User: The target is ependymin-related protein 1 from Haliotis asinina: SICCPPKQFNSYQYVTFVNSTTTIRALYYIVYDGDNQRYLITGDRNNKQLVGTTKVIYDYKKRIAYSIDAKARTCSKFPVQGQFEDQENVCVPGGAEILGPLFYGYNQSRLNSQSYAYNTTSLDGSHHNVVTTVSEDDCVPIVICTITTGGPGGNSLYTVGYNDFYPGIKDITVFDIPPYCNA
The starting design is a 66-residue minibinder: KIMTLEEFLEFLKKKAKEDPDFAEFLFIPFLHKYRFSFSPKGPSEDDARFRKELWELFGELFKEQQ

Structure prediction before any mutation:
């Protein structure tokens, strides 16, 4: 592969998804722990801050997802689907088209970036044209845009913007499962 | 107790009506998986059915034409 993003990170994600029947535009916060095959998503459904809100932890080693409401002290458990190795295509593949270096910002306030284009096919027959933009020197994701054709979701556009990206895990205890999930 | 697939789908249908922002929140990991290829072991028939039902559910929930 040309480069791989960090296997552990914290980040906001600005998400846009559009197909013929569905439009989603949202801001979420992710803590991604690729070394332990798990991640979590949290969010305040109406703003950008993560204060006492719902957390969903996806643990692929245990095959369990946990939907946790810490304020209500409730927990729902449900199965995860698929394999964590699905993340093997997070790296920019060696055959990717290089879309010349560019930068974000202007004048002296800039972030140098590199974009790559490639195609993947899922086992359900869907075809994905991916353009991923990363920081030039360290492969930190900035934005990933996927155009999907075919498959059960039809034709779609999926974009994830990564904001306030922090490599590594700020606080590993966010993955702790509260006792009331084990009731 | 871990919900079965059927129980989880019924839970999502209920939540989509009562709290569509929460149902949308649970949909995001499904979207992430489309960006990533499935492993060589691939999805099971249950995974494929689950994905089809999720698309139908969220299509109904978010009734928009593009």
């Amino acid at each position: 592969s040309i480069c791989c993003p960090p296997k552990q990170f914290n980040s906001y994600q600005y998400v846009t998804f559009v197909n013929s029947t569905t439009t989603i535009r949202a801001l979420y916060y992710i803590v991604y722990d690729g070394d332990n095959q798990r991640y979590l998503i949290t969010g305040d459904r109406n703003n950008k801050q993560l204060v006492g809100t719902t957390k969903v932890i996806y643990d692929y080693k245990k095959r369990i997802a946990y939907s946790i409401d810490a304020k209500a002290r409730t927990c729902s458990k449900f199965p995860v689907q698929g394999q964590f190795e699905d993340q093997e295509n997070v790296c920019v593949p060696g055959g990717a088209e290089i879309l010349g270096p560019l930068f974000y910002g202007y004048n002296q306030s800039r972030l140098n970036s590199q974009s790559y284009a490639y195609n993947t096919t899922s086992l359900d027959g869907s075809h994905h044209n991916v353009v991923t933009t990363v920081s030039e020197d360290d492969c930190v994701p900035i934005v990933i845009c996927t155009i999907t054709t075919g498959g059960p979701g039809g034709n779609s556009l999926y974009t994830v913007g990564y904001n306030d990206f922090y490599p590594g895990i700020k606080d590993i205890t966010v993955f702790d499962i509260p006792p009331y999930c084990n009731a | 107790k871990i919900m079965t697939l059927e129980e989880f789908l019924e839970f999502l249908k209920k939540k989509a009506k009562e709290d569509p922002d929460f149902a949308e929140f649970l949909f995001i990991p499904f979207l992430h998986k489309y960006r990533f290829s499935f492993s060589p072991k691939g999805p099971s028939e249950d995974d494929a059915r689950f994905r089809k039902e999720l698309w139908e559910l969220f299509g109904e929930l978010f009734k928009e034409q593009q």
How does it sit?

Reply: The three-helix binder has no settled placement on the target. All structures and binding outcomes here are computed predictions, not measurements.

User: With that as the reference, tell me whether the binder changes F36->G + D47->E + E64->A affect binding.

Reply: These helical positions have no reliable contacts to begin with. Predicted binding doesn't appear to change. The variant is also unplaced, and the reference stays.

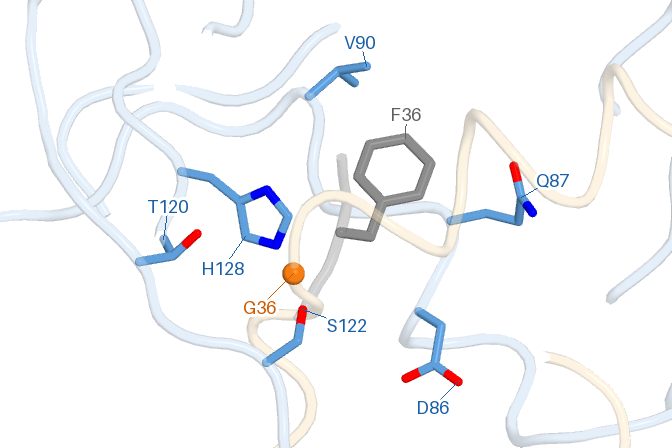
F36->G with target D86, Q87 and H128, showing the old side chain gray, the new orange and target residues blue. Throughout, dashed lines are the polar contacts of just the one model drawn; the text follows the consensus of the predictions, so the two can differ.

User: What happens to binding with I2->F + E24->V + Q65->T?

Reply: Loop residue I2 and helical E24 and Q65 have no dependable partners. Modelled binding probably stays level. Placement remains uncertain, so the changes are dropped.

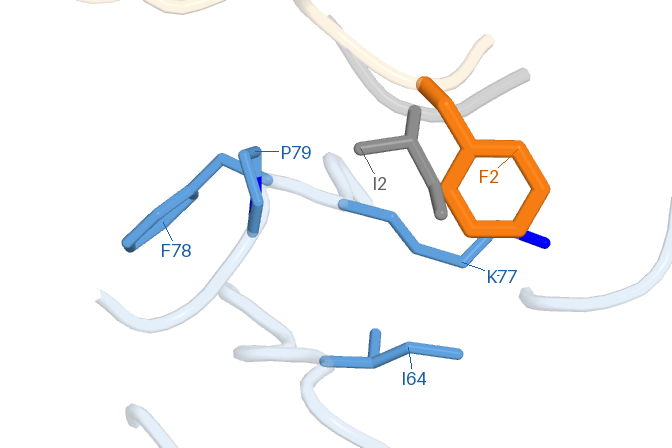
I2->F with target I64, K77, F78 and P79.

User: How does I2->V + F38->I change affinity?

Reply: Neither I2 nor F38, in helix 2, has defined contacts. The pair probably raises predicted affinity, and this becomes the reference. V2 nestles against target I64, K77, F78 and P79, while I38 grazes target Y118 and T120. Compact valine may suit that largely nonpolar patch, though neither change is tested alone.

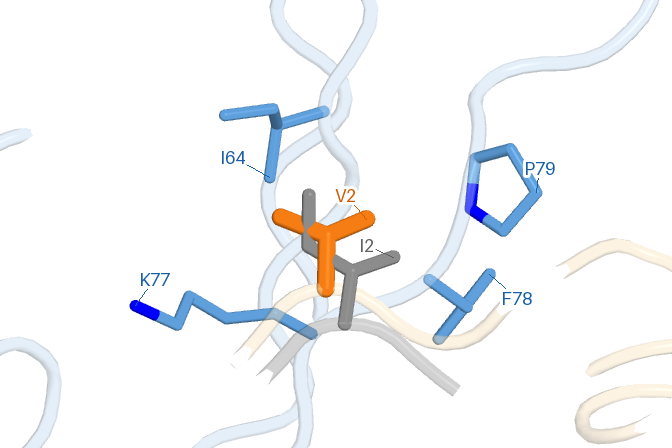
I2->V with target I64, K77, F78 and P79.

User: State whether V2->E + M3->Q + F50->Y is favourable or unfavourable.

Reply: V2 occupies that patch, M3 pairs backbones with target K77 and touches F78, and F50 in helix 3 meets target Q81. The prediction is strongly unfavourable, so the reference stays. The binder loses its defined placement, perhaps because charged glutamate is costly against a nonpolar surface.

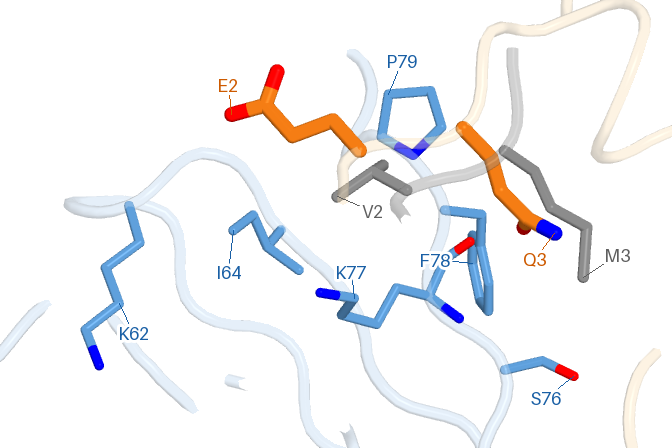
V2->E + M3->Q with target I64, K77, F78 and P79.

User: Is D21->H + H32->Y + R35->I harmful or helpful?

Reply: Along helix 2, D21 skims the target's N47 to L50, H32 contacts its Y158 and V160, and R35 lies against its F17, T146 and Y158, hydrogen-bonding to S156. Very harmful, apparently, in the prediction, and nothing is kept. No reliable arrangement remains. Isoleucine's side chain cannot make arginine's hydrogen bond, which may contribute.

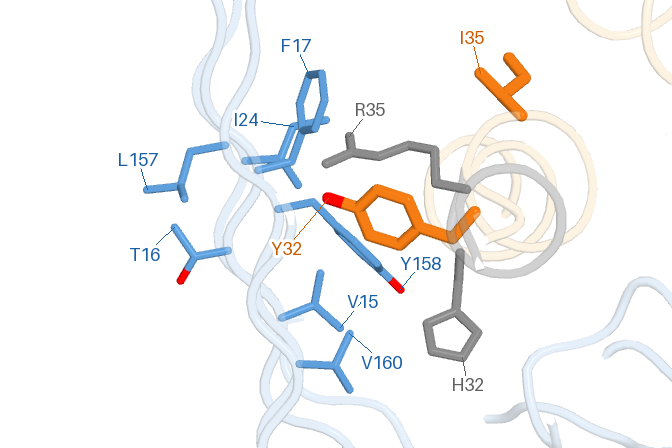
H32->Y + R35->I with target F17, Y158 and V160.

User: Tell me whether I28->V + R35->Y + F36->G affects binding.

Reply: R35 has those same partners, while in its helix I28 touches target I24 and Y28, and F36 target N89 and I144. It seems to: predicted binding weakens, and the reference stays. V28 trades target I24 for I41. Y35 rests on target F17, T148 and Y158 and bonds to T146 through its backbone, but the S156 bond disappears. G36 makes little contact. Binder D21 gains a salt bridge to target R45, but lost packing, including on target L50, may outweigh it.

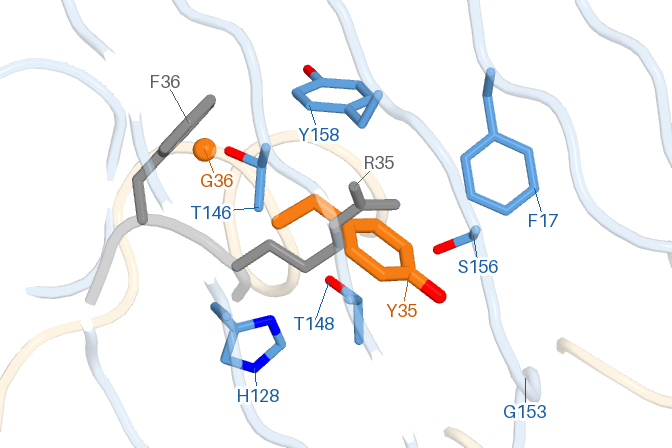
R35->Y + F36->G with target F17, T146, T148 and Y158.

User: What happens to binding with P29->V + R35->Y + F36->G?

Reply: P29, within helix 2, touches target I41; R35 and F36 sit as before. Modelled binding probably improves, making this the reference. The binder shifts, V29 reaches target I41, V56 and Y58, and Y35 hydrogen-bonds to target T148 and S156. G36 just brushes target N89. The previous variant shares Y35 and G36, so the difference lies in gaining V29, keeping I28, or both. Valine may fill the hydrophobic surface better while relieving proline's strain on the helix.

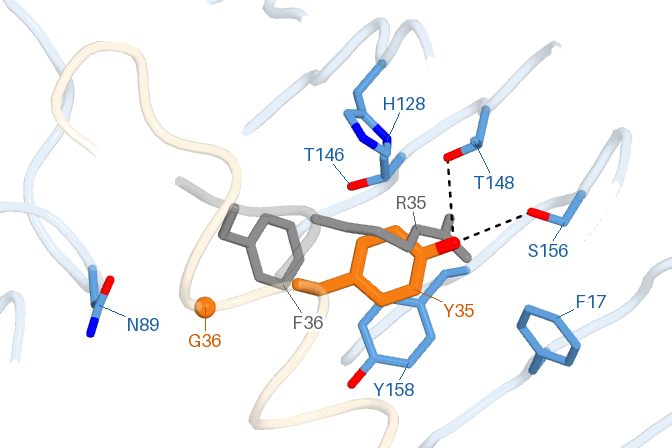
R35->Y + F36->G with target N89, T148, S156 and Y158.

User: How does K1->Y + F25->S + G42->N + A48->K change affinity?

Reply: F25 in helix 2 spans target Y28, I41, T42 and T54 to V56. K1 grazes target K77, while G42 and A48 lack steady partners. The set probably lowers predicted affinity sharply and is dropped. Placement becomes uncertain, plausibly because small, polar serine cannot replace the ring's broad packing.

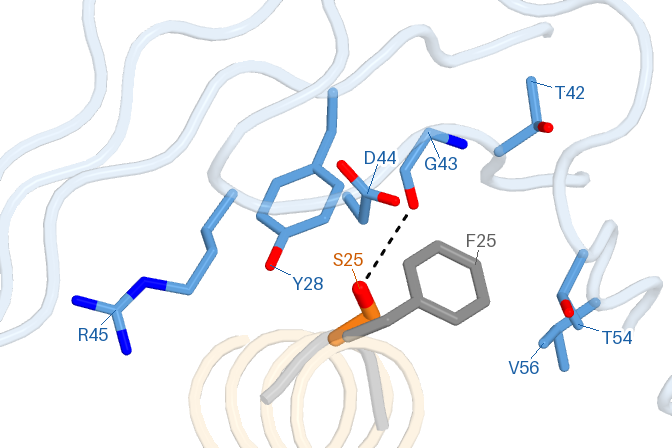
F25->S with target Y28, T42, T54 and V56.

User: State whether M3->L + L5->N + P40->A is favourable or unfavourable.

Reply: M3 pairs backbones with target K77, L5 in helix 1 skims target P79, and loop residue P40 touches target P93. Favourable, as modelled, and all three carry forward. L3 keeps the backbone bond and adds packing against target K77, N5 hydrogen-bonds to target Q81, and A40 has no steady partner. These gains may outweigh binder D19 nearing the like-charged target D69.

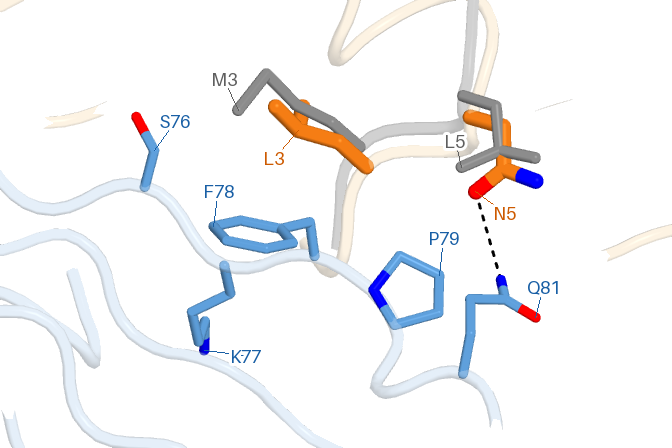
M3->L + L5->N with target K77, P79 and Q81.

User: Is K1->Q + H32->I + K33->Y harmful or helpful?

Reply: K1 still grazes target K77, and H32 now contacts target I30, Y39 and I41. K33 leans on target Y58 and hydrogen-bonds to its Y60 and Q81 backbone. The backbones of H32 and K33 bond to target Q87. Apparently very harmful to predicted binding, so the reference stays. No dependable placement survives; a bulky ring at 33 may fit poorly among those polar groups.

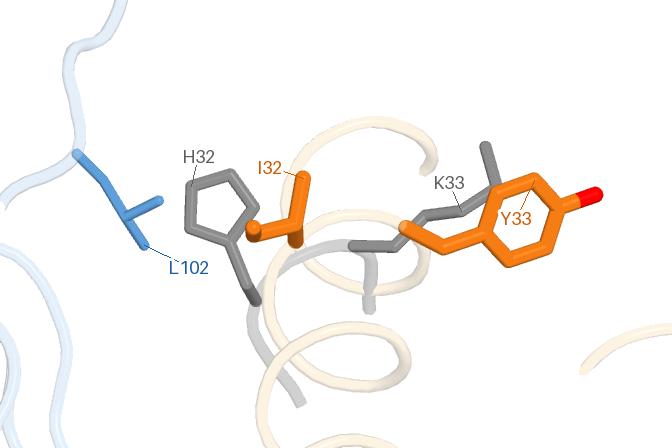
H32->I + K33->Y with target L102, the old binder overlaid on the new pose.

User: Tell me whether E24->R + K33->D affects binding.

Reply: E24 rests against target I24, and K33 sits as just described. It seems to: computed binding weakens greatly, and both changes are dropped. The binder is left without a clear position, so contacts cannot show which charge reversal matters.

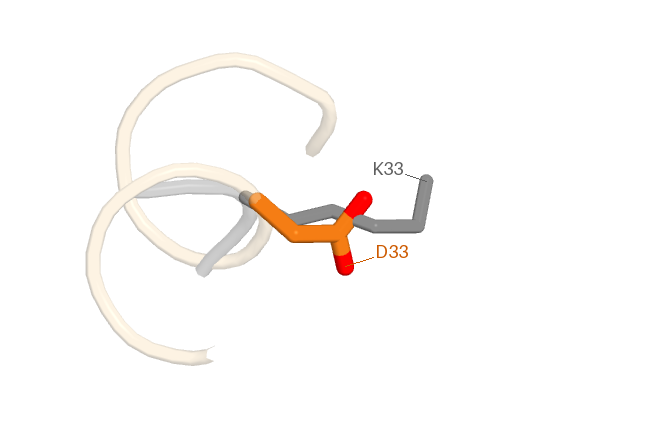
K33->D, with the old binder overlaid on the new pose.

User: What happens to binding with F8->K + Y35->Q + I38->L?

Reply: F8 in helix 1 meets target F78. Y35 covers target F17, T146 and Y158 and bonds to S156. I38 touches target H128, its backbone bonding to target T120. Modelled binding probably deteriorates severely, and the reference stays. The binder no longer settles, possibly because two aromatic contacts vanish together.

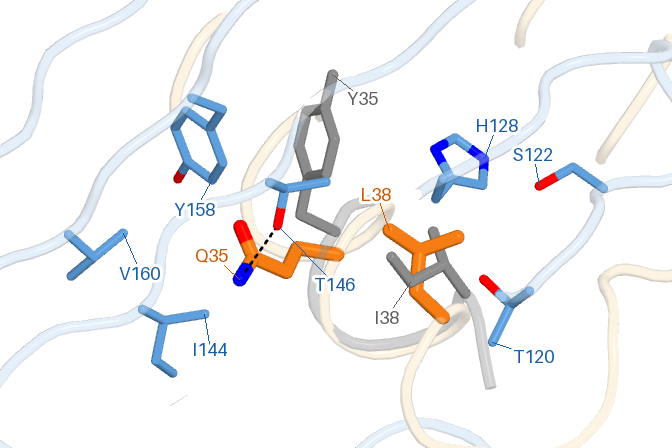
Y35->Q + I38->L with target T120, H128, T146 and Y158.

User: How does K1->H + H32->V + K33->D + F62->L change affinity?

Reply: K1, H32 and K33 sit as before, and F62 in helix 3 touches target T22. The set probably raises predicted affinity slightly, giving a new reference. H1 and L62 keep their predecessors' partners. V32 lies against target Y28 and I41, and D33 hydrogen-bonds to target Y39, Y60 and Q87, whose donor groups plausibly suit a carboxylate. Since D33 fares badly alongside R24, either that arginine is responsible there or aspartate needs an accompanying change such as V32.

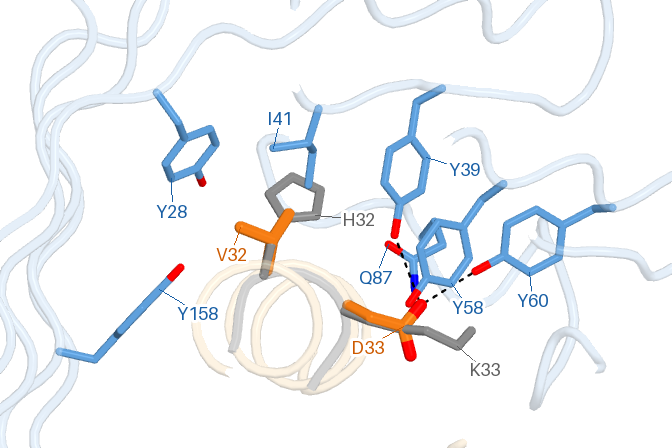
H32->V + K33->D with target Y28, Y39, I41, Y60 and Q87.

User: State whether P43->L + F50->H + W55->M is favourable or unfavourable.

Reply: Loop residue P43 skims target D86 and L123, F50 meets target Q81, and W55 in helix 3 covers target F17, P152 and G153. Neither; the prediction looks neutral, and the reference stays. L43 remains peripheral, H50 retains target Q81, and M55 loses only target F17. Gains and losses elsewhere may cancel.

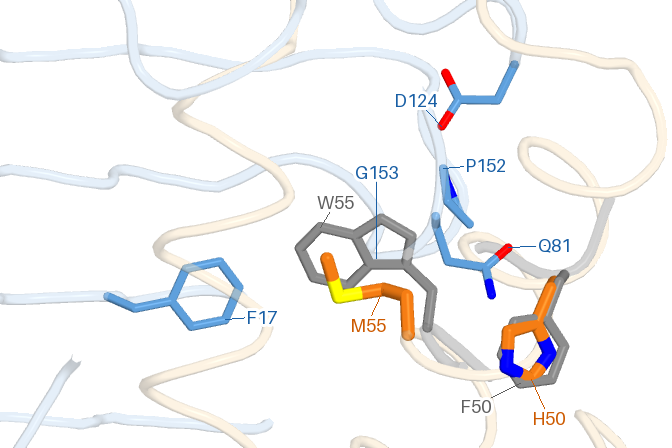
F50->H + W55->M with target F17, Q81, P152 and G153.

User: Is D21->F + S37->Y + D47->W harmful or helpful?

Reply: D21 now lacks a steady partner, S37 in helix 2 touches target D86, and D47 in helix 3 contacts target Q81 and bonds to its G82 backbone. Neither, apparently: predicted binding holds level, and nothing is kept. F21 reaches target D44 and R45, and Y37 bonds to target Y60 and the Q81 and Q83 backbones. However, W47 loses the G82 bond and D33 its bond to target Y39, perhaps offsetting those gains.

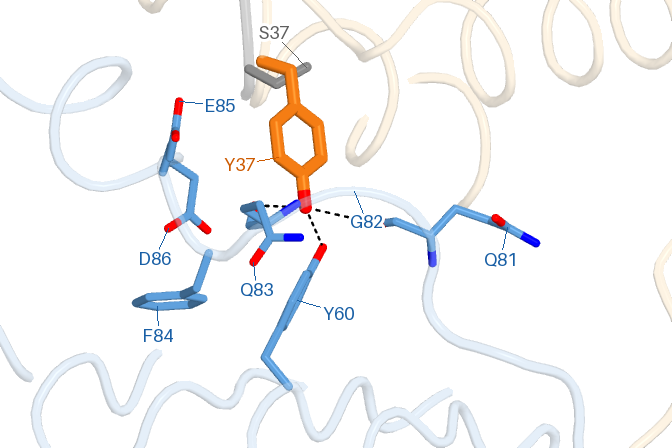
S37->Y with target Y60, Q81, Q83 and D86.

User: Which design comes out best?

Reply: The last reference is predicted to bind far better than the start, with moderate confidence in its interface: HVLTNEEFLEFLKKKAKEDPDFAEFLFIVFLVDYYGSISAKGPSEDDARFRKELWELFGELLKEQQ
It carries K1->H + I2->V + M3->L + L5->N + P29->V + H32->V + K33->D + R35->Y + F36->G + F38->I + P40->A + F62->L.

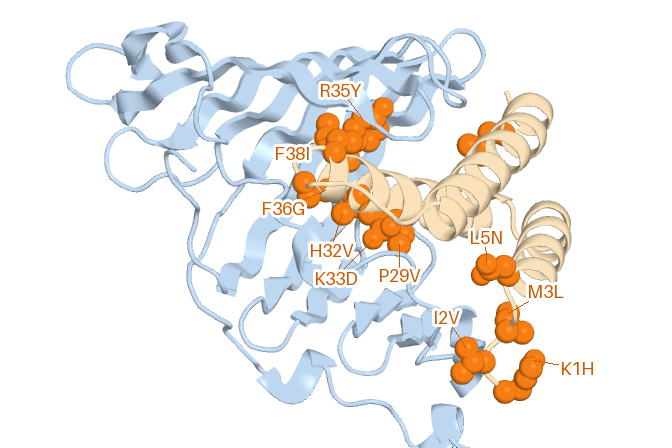
The final complex, with the target pale blue, the binder pale orange and side chains differing from the start as orange spheres.

User: What does this target want from a binder?

Reply: The predictions favour a helix 2 that lays hydrophobic F25, I28, V29 and V32 across the target's strands around Y28, I41 and V56. Beside them they favour hydrogen-bonding side chains: D33 toward target Y39, Y60 and Q87, and aromatic Y35 toward target T148 and S156. Nonpolar V2, L3 and F8 form another anchor around target F78, supported by backbone pairing with target K77 and by N5 bonding to target Q81.

They argue against charge at binder positions 2 or 8, serine at 25, arginine at 24, and isoleucine or tyrosine at 32, though each warning is inferred from grouped changes. Larger aromatics at 21, 37 and 47 together bring no predicted gain.